# Mutating a nanobody against a DUF6538 domain-containing protein

The target is a DUF6538 domain-containing protein from Aquitalea sp. LB_tupeE: MSKTAHVVRRGAVYYYRLRVPADLLEHYGKDEIIFSLKTKDAAEAKLKAADEGLRLQGEFSVLRQAMKANLVSGLTP

The starting nanobody, numbered sequentially like the target: DVQLVESGGGLVQPGGSLRLSCAYSGSNITLRAADWYRQAPGKERELVAGIYVFLSRSADSTNYADSVKGRFTISRDSAKNTVYLQMNSLKPEDTAVYYCNAEFYIPYSIRDYWGQGTQVTVSS

The two are predicted to dock like this:
Amino acid sequence: MSKTAHVVRRGAVYYYRLRVPADLLEHYGKDEIIFSLKTKDAAEAKLKAADEGLRLQGEFSVLRQAMKANLVSGLTP
Amino acid sequence: DVQLVESGGGLVQPGGSLRLSCAYSGSNITLRAADWYRQAPGKERELVAGIYVFLSRSADSTNYADSVKGRFTISRDSAKNTVYLQMNSLKPEDTAVYYCNAEFYIPYSIRDYWGQGTQVTVSS
Repeated sequence: MSKTAHVVRRGAVYYYRLRVPADLLEHYGKDEIIFSLKTKDAAEAKLKAADEGLRLQGEFSVLRQAMKANLVSGLTP
Repeated sequence: DVQLVESGGGLVQPGGSLRLSCAYSGSNITLRAADWYRQAPGKERELVAGIYVFLSRSADSTNYADSVKGRFTISRDSAKNTVYLQMNSLKPEDTAVYYCNAEFYIPYSIRDYWGQGTQVTVSS
């Protein structure tokens, strides 16, 4: 019934679910990112999930850029 | 450190109005969602109203318990780091301690926090 990637239903409520990319596992400290979309409506869940997906891709991009900069500089804590 | 402070509770007559405030502060946080809950003595805590903040859209998503629809309005002012609950046409059954639960994006995670609560009493 769900047509939206990374949207899962737990009981009546929709959740966002995404496996953490292998290169980012250590930064996140977990295998999956999962959280409530705070809605029982599938259409609203789809809108929220799209928004959350964009946010996470931006976060991944920023983190990957920081990792790349640290590799070049050798000056990361 | 994230802090939530509720205010605006008090004693009001039936038919009156109150506006609750949930002021938040903290470093490196972005509001994701906020909910108002209430708990009357001897009853279970219940969700009253919620607001969800879209990062890519200007309009927030709101939802309400059936018992408050048309009387209560949840809103926010990002410049003041505050979420509001406007309560109109108050009834004695609205008497409760009201709690703000706010959820934030923090680095690599999402976390929620609770305020200490504010008492609303609707009584002649």

All structures and binding changes here are computed predictions, not measurements.

## R57K and E103V

Binder R57 in CDR2 only grazes target L47, and E103 in CDR3 only grazes target K38. Do such marginal residues matter?

The mutant scores far below the reference, our starting design, and has no reliable pose. Valine may remove a useful negative charge near K38, but these faint contacts hardly explain the drop.

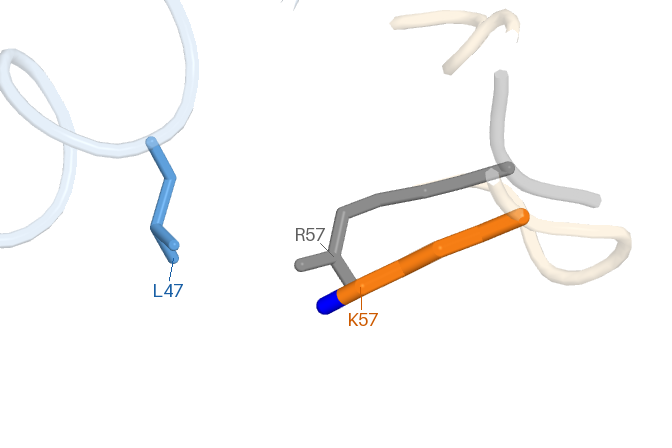
R57K near target L47, with the old side chain gray, the new one orange and target residues blue. Each close-up shows one of several predicted models, with close polar atoms joined by dashes; the text follows the consensus of the predictions, so the two can differ.

## Y52I and S56R

In CDR2, Y52 lies against target K48 and hydrogen-bonds to target E52, while S56 bonds to target D51 through backbone and side chain. What happens with isoleucine and arginine?

Binding is predicted to weaken sharply, and no dependable pose emerges. Isoleucine cannot supply tyrosine's hydroxyl bond, though arginine could share the blame.

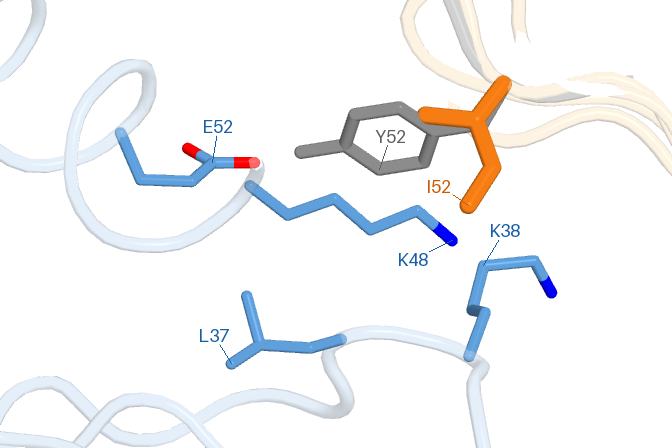
Y52I laid onto the reference pose, with target L37, K38, K48 and E52.

## L55R and Y108N

Binder L55 in CDR2 makes a backbone bond to target D51 and leans on target R55. Y108 in CDR3 rests on target Y28 and L63. How do polar replacements fare?

The mutant scores level with the reference, which stays. Arginine keeps leucine's contacts, while N108 bonds to target H27 and touches H27 and Y28. Neither original side chain seems essential.

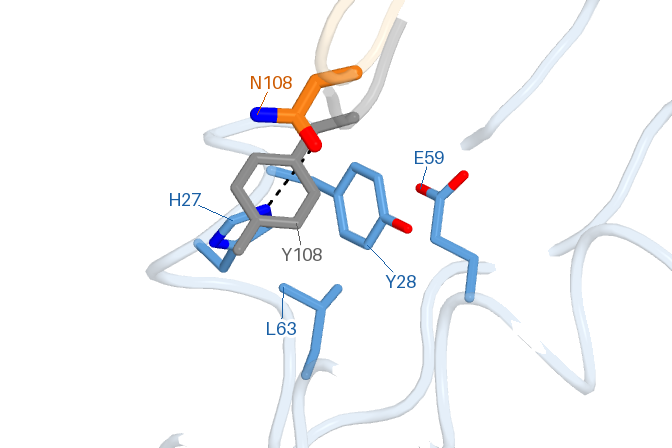
Y108N with target H27, Y28, E59 and L63.

## Y52W and F54I

Beside binder Y52, with its bond to target E52, F54 covers L47, K48 and D51 on a target helix. Does this surface accept other hydrophobic shapes?

The mutant falls far below the reference, with its placement uncertain. Tryptophan is bulkier and lacks the hydroxyl, and isoleucine branches near the backbone; either could spoil the fit.

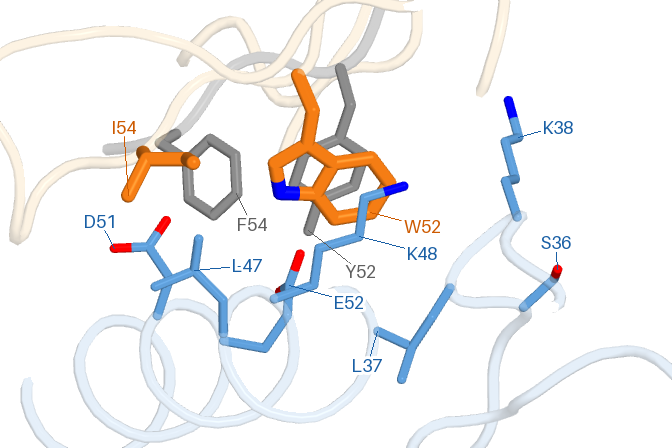
Y52W and F54I with target residues including L47, K48, D51 and E52.

## R32H and R57Q

R32 in CDR1 lies on target F35, bonds to the backbone of target S36 and forms a salt bridge with target E52. Binder R57 brushes target L47. Are both arginines replaceable?

This pair is predicted to weaken binding. H32 still touches F35 and hydrogen-bonds to E52 but misses S36, perhaps for lack of reach. Q57 makes no lasting contact.

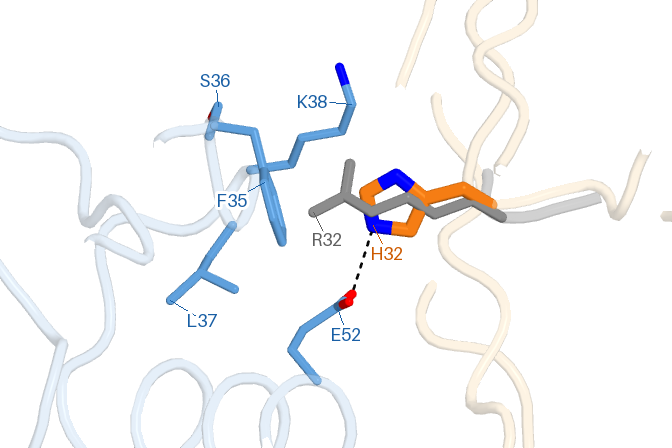
R32H with target F35, S36, L37, K38 and E52.

## Y105F and S109N

In CDR3, Y105 bonds to target E52 and presses against E52 and target R55, whereas S109 has no persistent partner. What do phenylalanine and asparagine change?

The mutant scores below the reference. F105 keeps only R55, while N109 bonds to target K30 and binder L55 picks up target L54. The lost hydroxyl probably costs more than these gains repay.

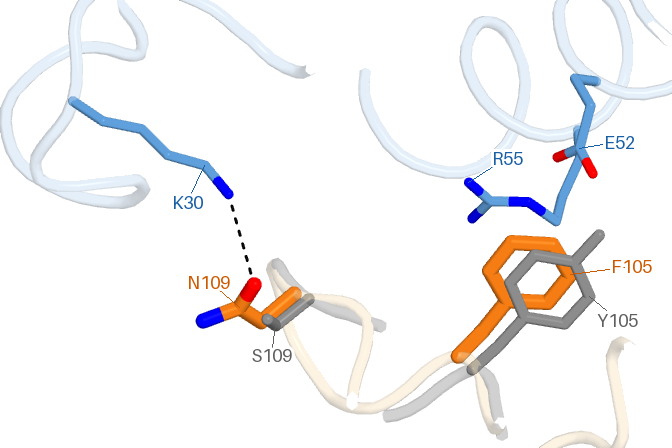
Y105F and S109N with target K30, E52 and R55.

## R32K and F54Y

Binder R32 spans target F35, S36 and E52, and F54 covers target L47, K48 and D51. Do these conservative swaps make a difference?

Predicted binding weakens. K32 keeps F35 and S36 without the salt bridge, Y54 keeps its predecessor's partners, and binder L55 now also leans on target D51. The missing bridge or an awkwardly placed hydroxyl could be responsible.

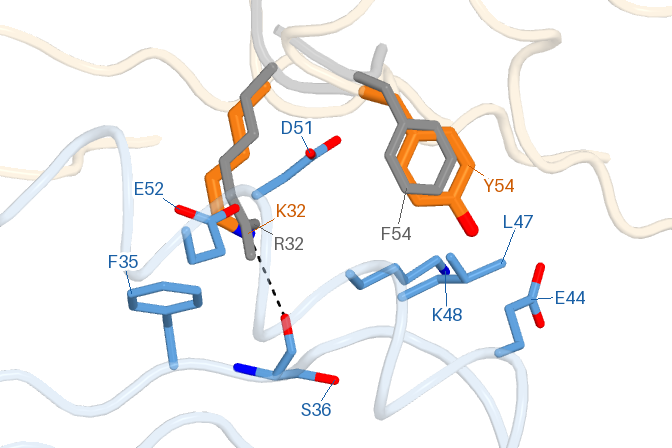
R32K and F54Y with target residues including F35, S36, L47 and E52.

## Y108G and I110V

Binder Y108 rests on target Y28 and L63, and I110 on target F35. What comes of shrinking both CDR3 side chains?

The mutant scores above the reference and replaces it. The G108 backbone bonds to target K30 and E59, V110 retains F35, and binder Y52 gains target K38. Glycine may let the loop approach more closely, though valine could contribute too.

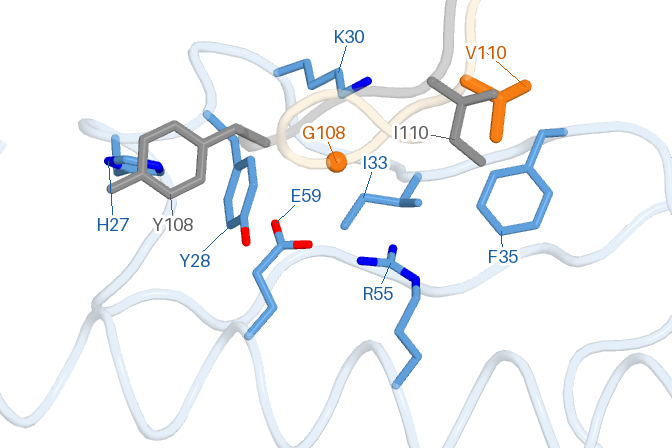
Y108G and I110V with target residues including Y28, K30, F35 and E59.

## L55Q and S56Y

Both binder residues hold target D51 through their backbones; L55 also touches target R55, and the S56 hydroxyl bonds to D51. How do glutamine and tyrosine compare?

They are predicted to strengthen binding and join the reference. The backbone bonds survive, and although Q55 leaves target R55, Y56 spreads over target D51, L54 and R55. That broader coverage plausibly outweighs serine's lost bond.

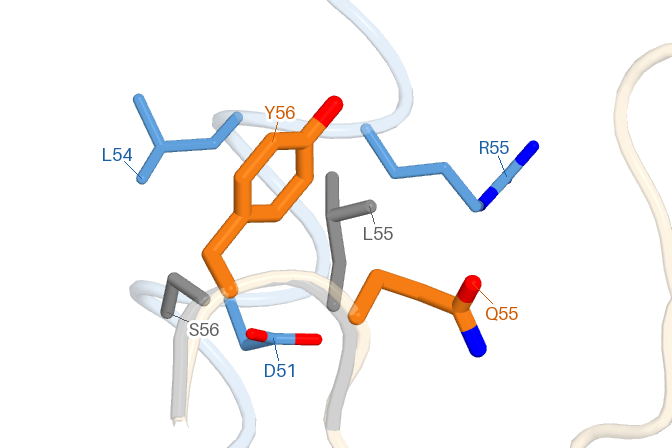
S56Y and L55Q with target D51, L54 and R55.

## A33S and P107K

A33 in CDR1 sits against target K38, and P107 in CDR3 skims target Y28 and E59. What does added polarity do here?

The mutant lands below the reference. S33 bonds to K38 and binder E103 forms a salt bridge with it, while K107 only brushes target H27, Y28 and K30. The gains do not explain the decline; perhaps proline helps shape the loop.

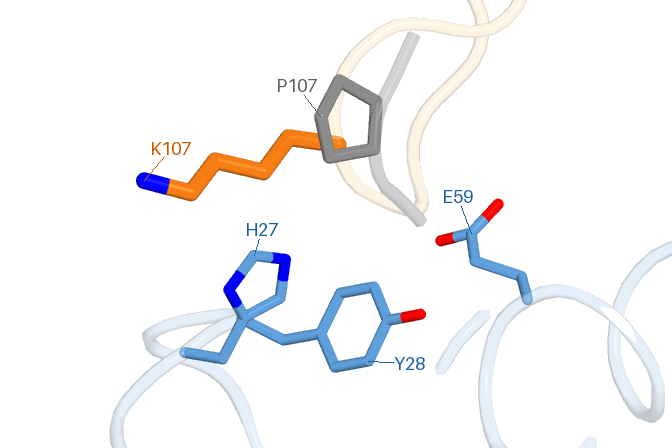
P107K with target H27, Y28 and E59.

## F54Y and E103R

Binder F54 covers target L47, K48 and D51, and E103 lies just within reach of target K38. What follows from adding a hydroxyl and reversing a charge?

Predicted binding drops steeply. Y54 keeps the same partners, but R103 bonds to the target S36 backbone and crowds the positive K38. Binder R32 loses F35 and S36 and settles against target E52, while Y52 loses K38. Repulsion and competition for S36 are likely causes, although Y54 may add to the cost.

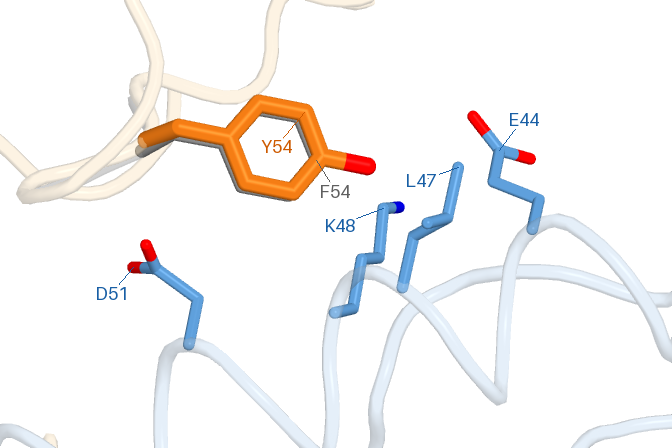
F54Y with target E44, L47, K48 and D51.

## R32K and F54L

Binder R32 still engages target F35, S36 and E52, and F54 still covers target L47, K48 and D51. How does lysine fare when paired with leucine?

This mutant scores above the reference and becomes the new one. K32 again gives up the salt bridge, and L54 keeps phenylalanine's partners. Binder Y52, Q55 and P107 now rest on target L37, R55 and Y28, respectively. The bridge thus looks dispensable, and leucine may fit better than tyrosine did, though the reference has changed since that test.

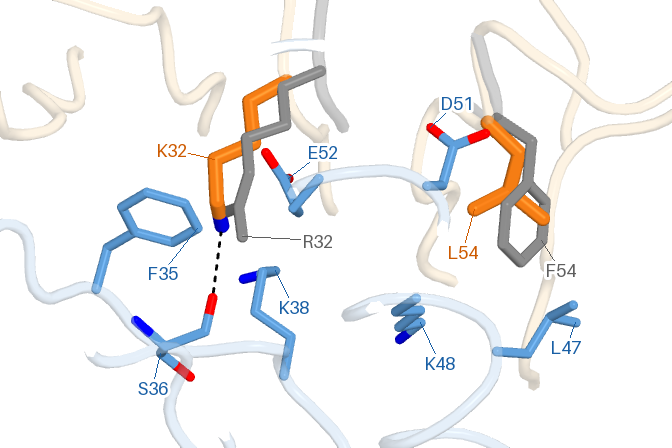
R32K and F54L with target residues including F35, S36, L47 and K48.

## L54F and Y56F

Binder L54 touches target L47, K48 and D51. Binder Y56 covers target D51, L54 and R55, with a backbone bond to D51. What if both become phenylalanine?

Predicted binding is essentially unchanged, so the reference stays. Both positions keep their contacts, though binder R57 slips off target L47. The hydroxyl at 56 appears unnecessary, and leucine alone may not explain the previous gain.

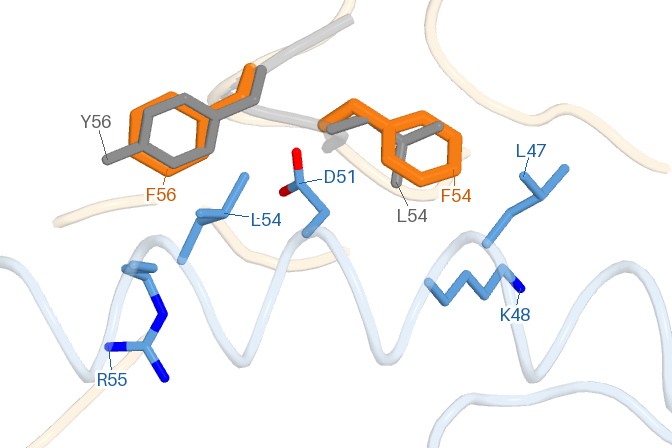
Y56F and L54F with target L47, K48, D51, L54 and R55.

## Y52F and R57Y

Binder Y52 now touches target L37, K38 and K48 and bonds to target E52, while R57 rests on target L47. What happens when one loses a hydroxyl and the other gains a ring?

The mutant scores far below the reference. F52 keeps the packing but loses the bond, Y57 covers target L47, A50 and D51, and binder P107 leaves target Y28. The E52 bond probably matters, but losing arginine's charge near D51 could also hurt.

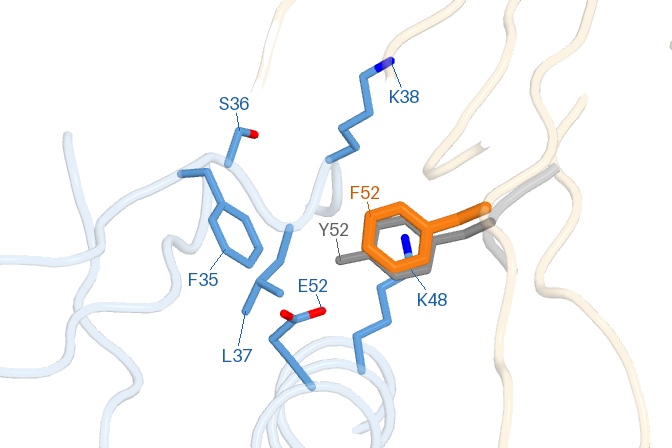
Y52F with target residues including L37, K38, K48 and E52.

## L54H and V110F

Binder L54 lies over target L47, K48 and D51, and V110 meets target F35. Do rings suit these sites?

They are predicted to weaken binding greatly, leaving no trustworthy pose. Histidine may be too polar for the patch around L47, or phenylalanine too large beside F35.

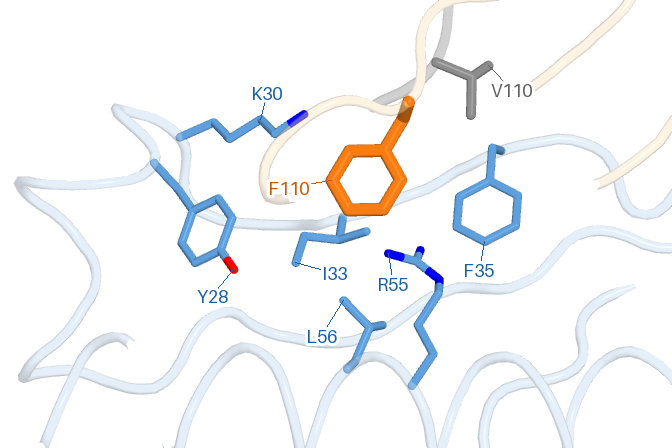
V110F with target residues including I33, F35 and R55.

## A33P and L54I

Binder A33 touches target K38, and L54 touches target L47, K48 and D51. What do proline and leucine's isomer do?

The mutant scores well below the reference, without a settled pose. Proline may distort CDR1. Isoleucine at 54 has also accompanied a steep drop before, so its branching is suspect, although it is never tested alone.

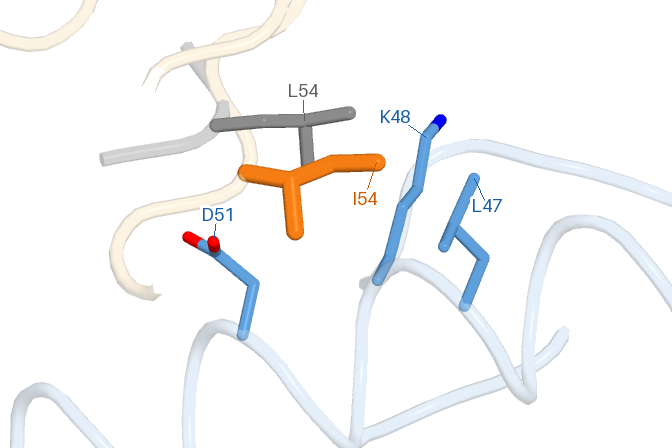
L54I laid onto the reference pose, with target L47, K48 and D51.

## What the predictions favor

The best design carries R32K, F54L, L55Q, S56Y, Y108G and I110V. It scores far above the start, with a confidently predicted interface.

Its sequence is: DVQLVESGGGLVQPGGSLRLSCAYSGSNITLKAADWYRQAPGKERELVAGIYVLQYRSADSTNYADSVKGRFTISRDSAKNTVYLQMNSLKPEDTAVYYCNAEFYIPGSVRDYWGQGTQVTVSS

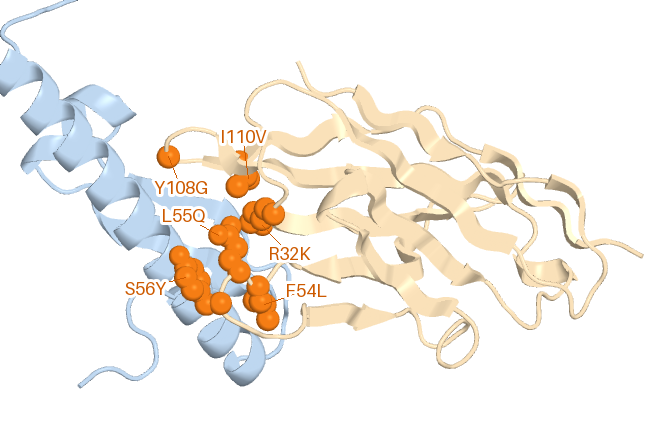
The final complex, with the target pale blue, the binder pale orange and the changed side chains as orange spheres.

Because mutations come in pairs, single-position preferences remain inferences. Along the target helix, the predictions favor binder tyrosines at 52 and 105, each offering a hydroxyl to target E52. They also favor leucine or phenylalanine at 54, an aromatic ring at 56, and backbone bonds from 55 and 56 to target D51. Binder R57 beside target L47 and framework S61, bonded to target E44, remain in place.

At target F35 and S36, the favored binder has lysine or arginine at 32 and a modest aliphatic side chain at 110. Target K38 is met by binder A33 and the negative D35, while P107 and G108 fit beside target Y28 and K30.

The predictions argue against removing the hydroxyls that reach E52, adding positive charge beside K38, or placing tyrosine, histidine or isoleucine at binder position 54. Proline at 33 and a bulky ring at 110 also look risky.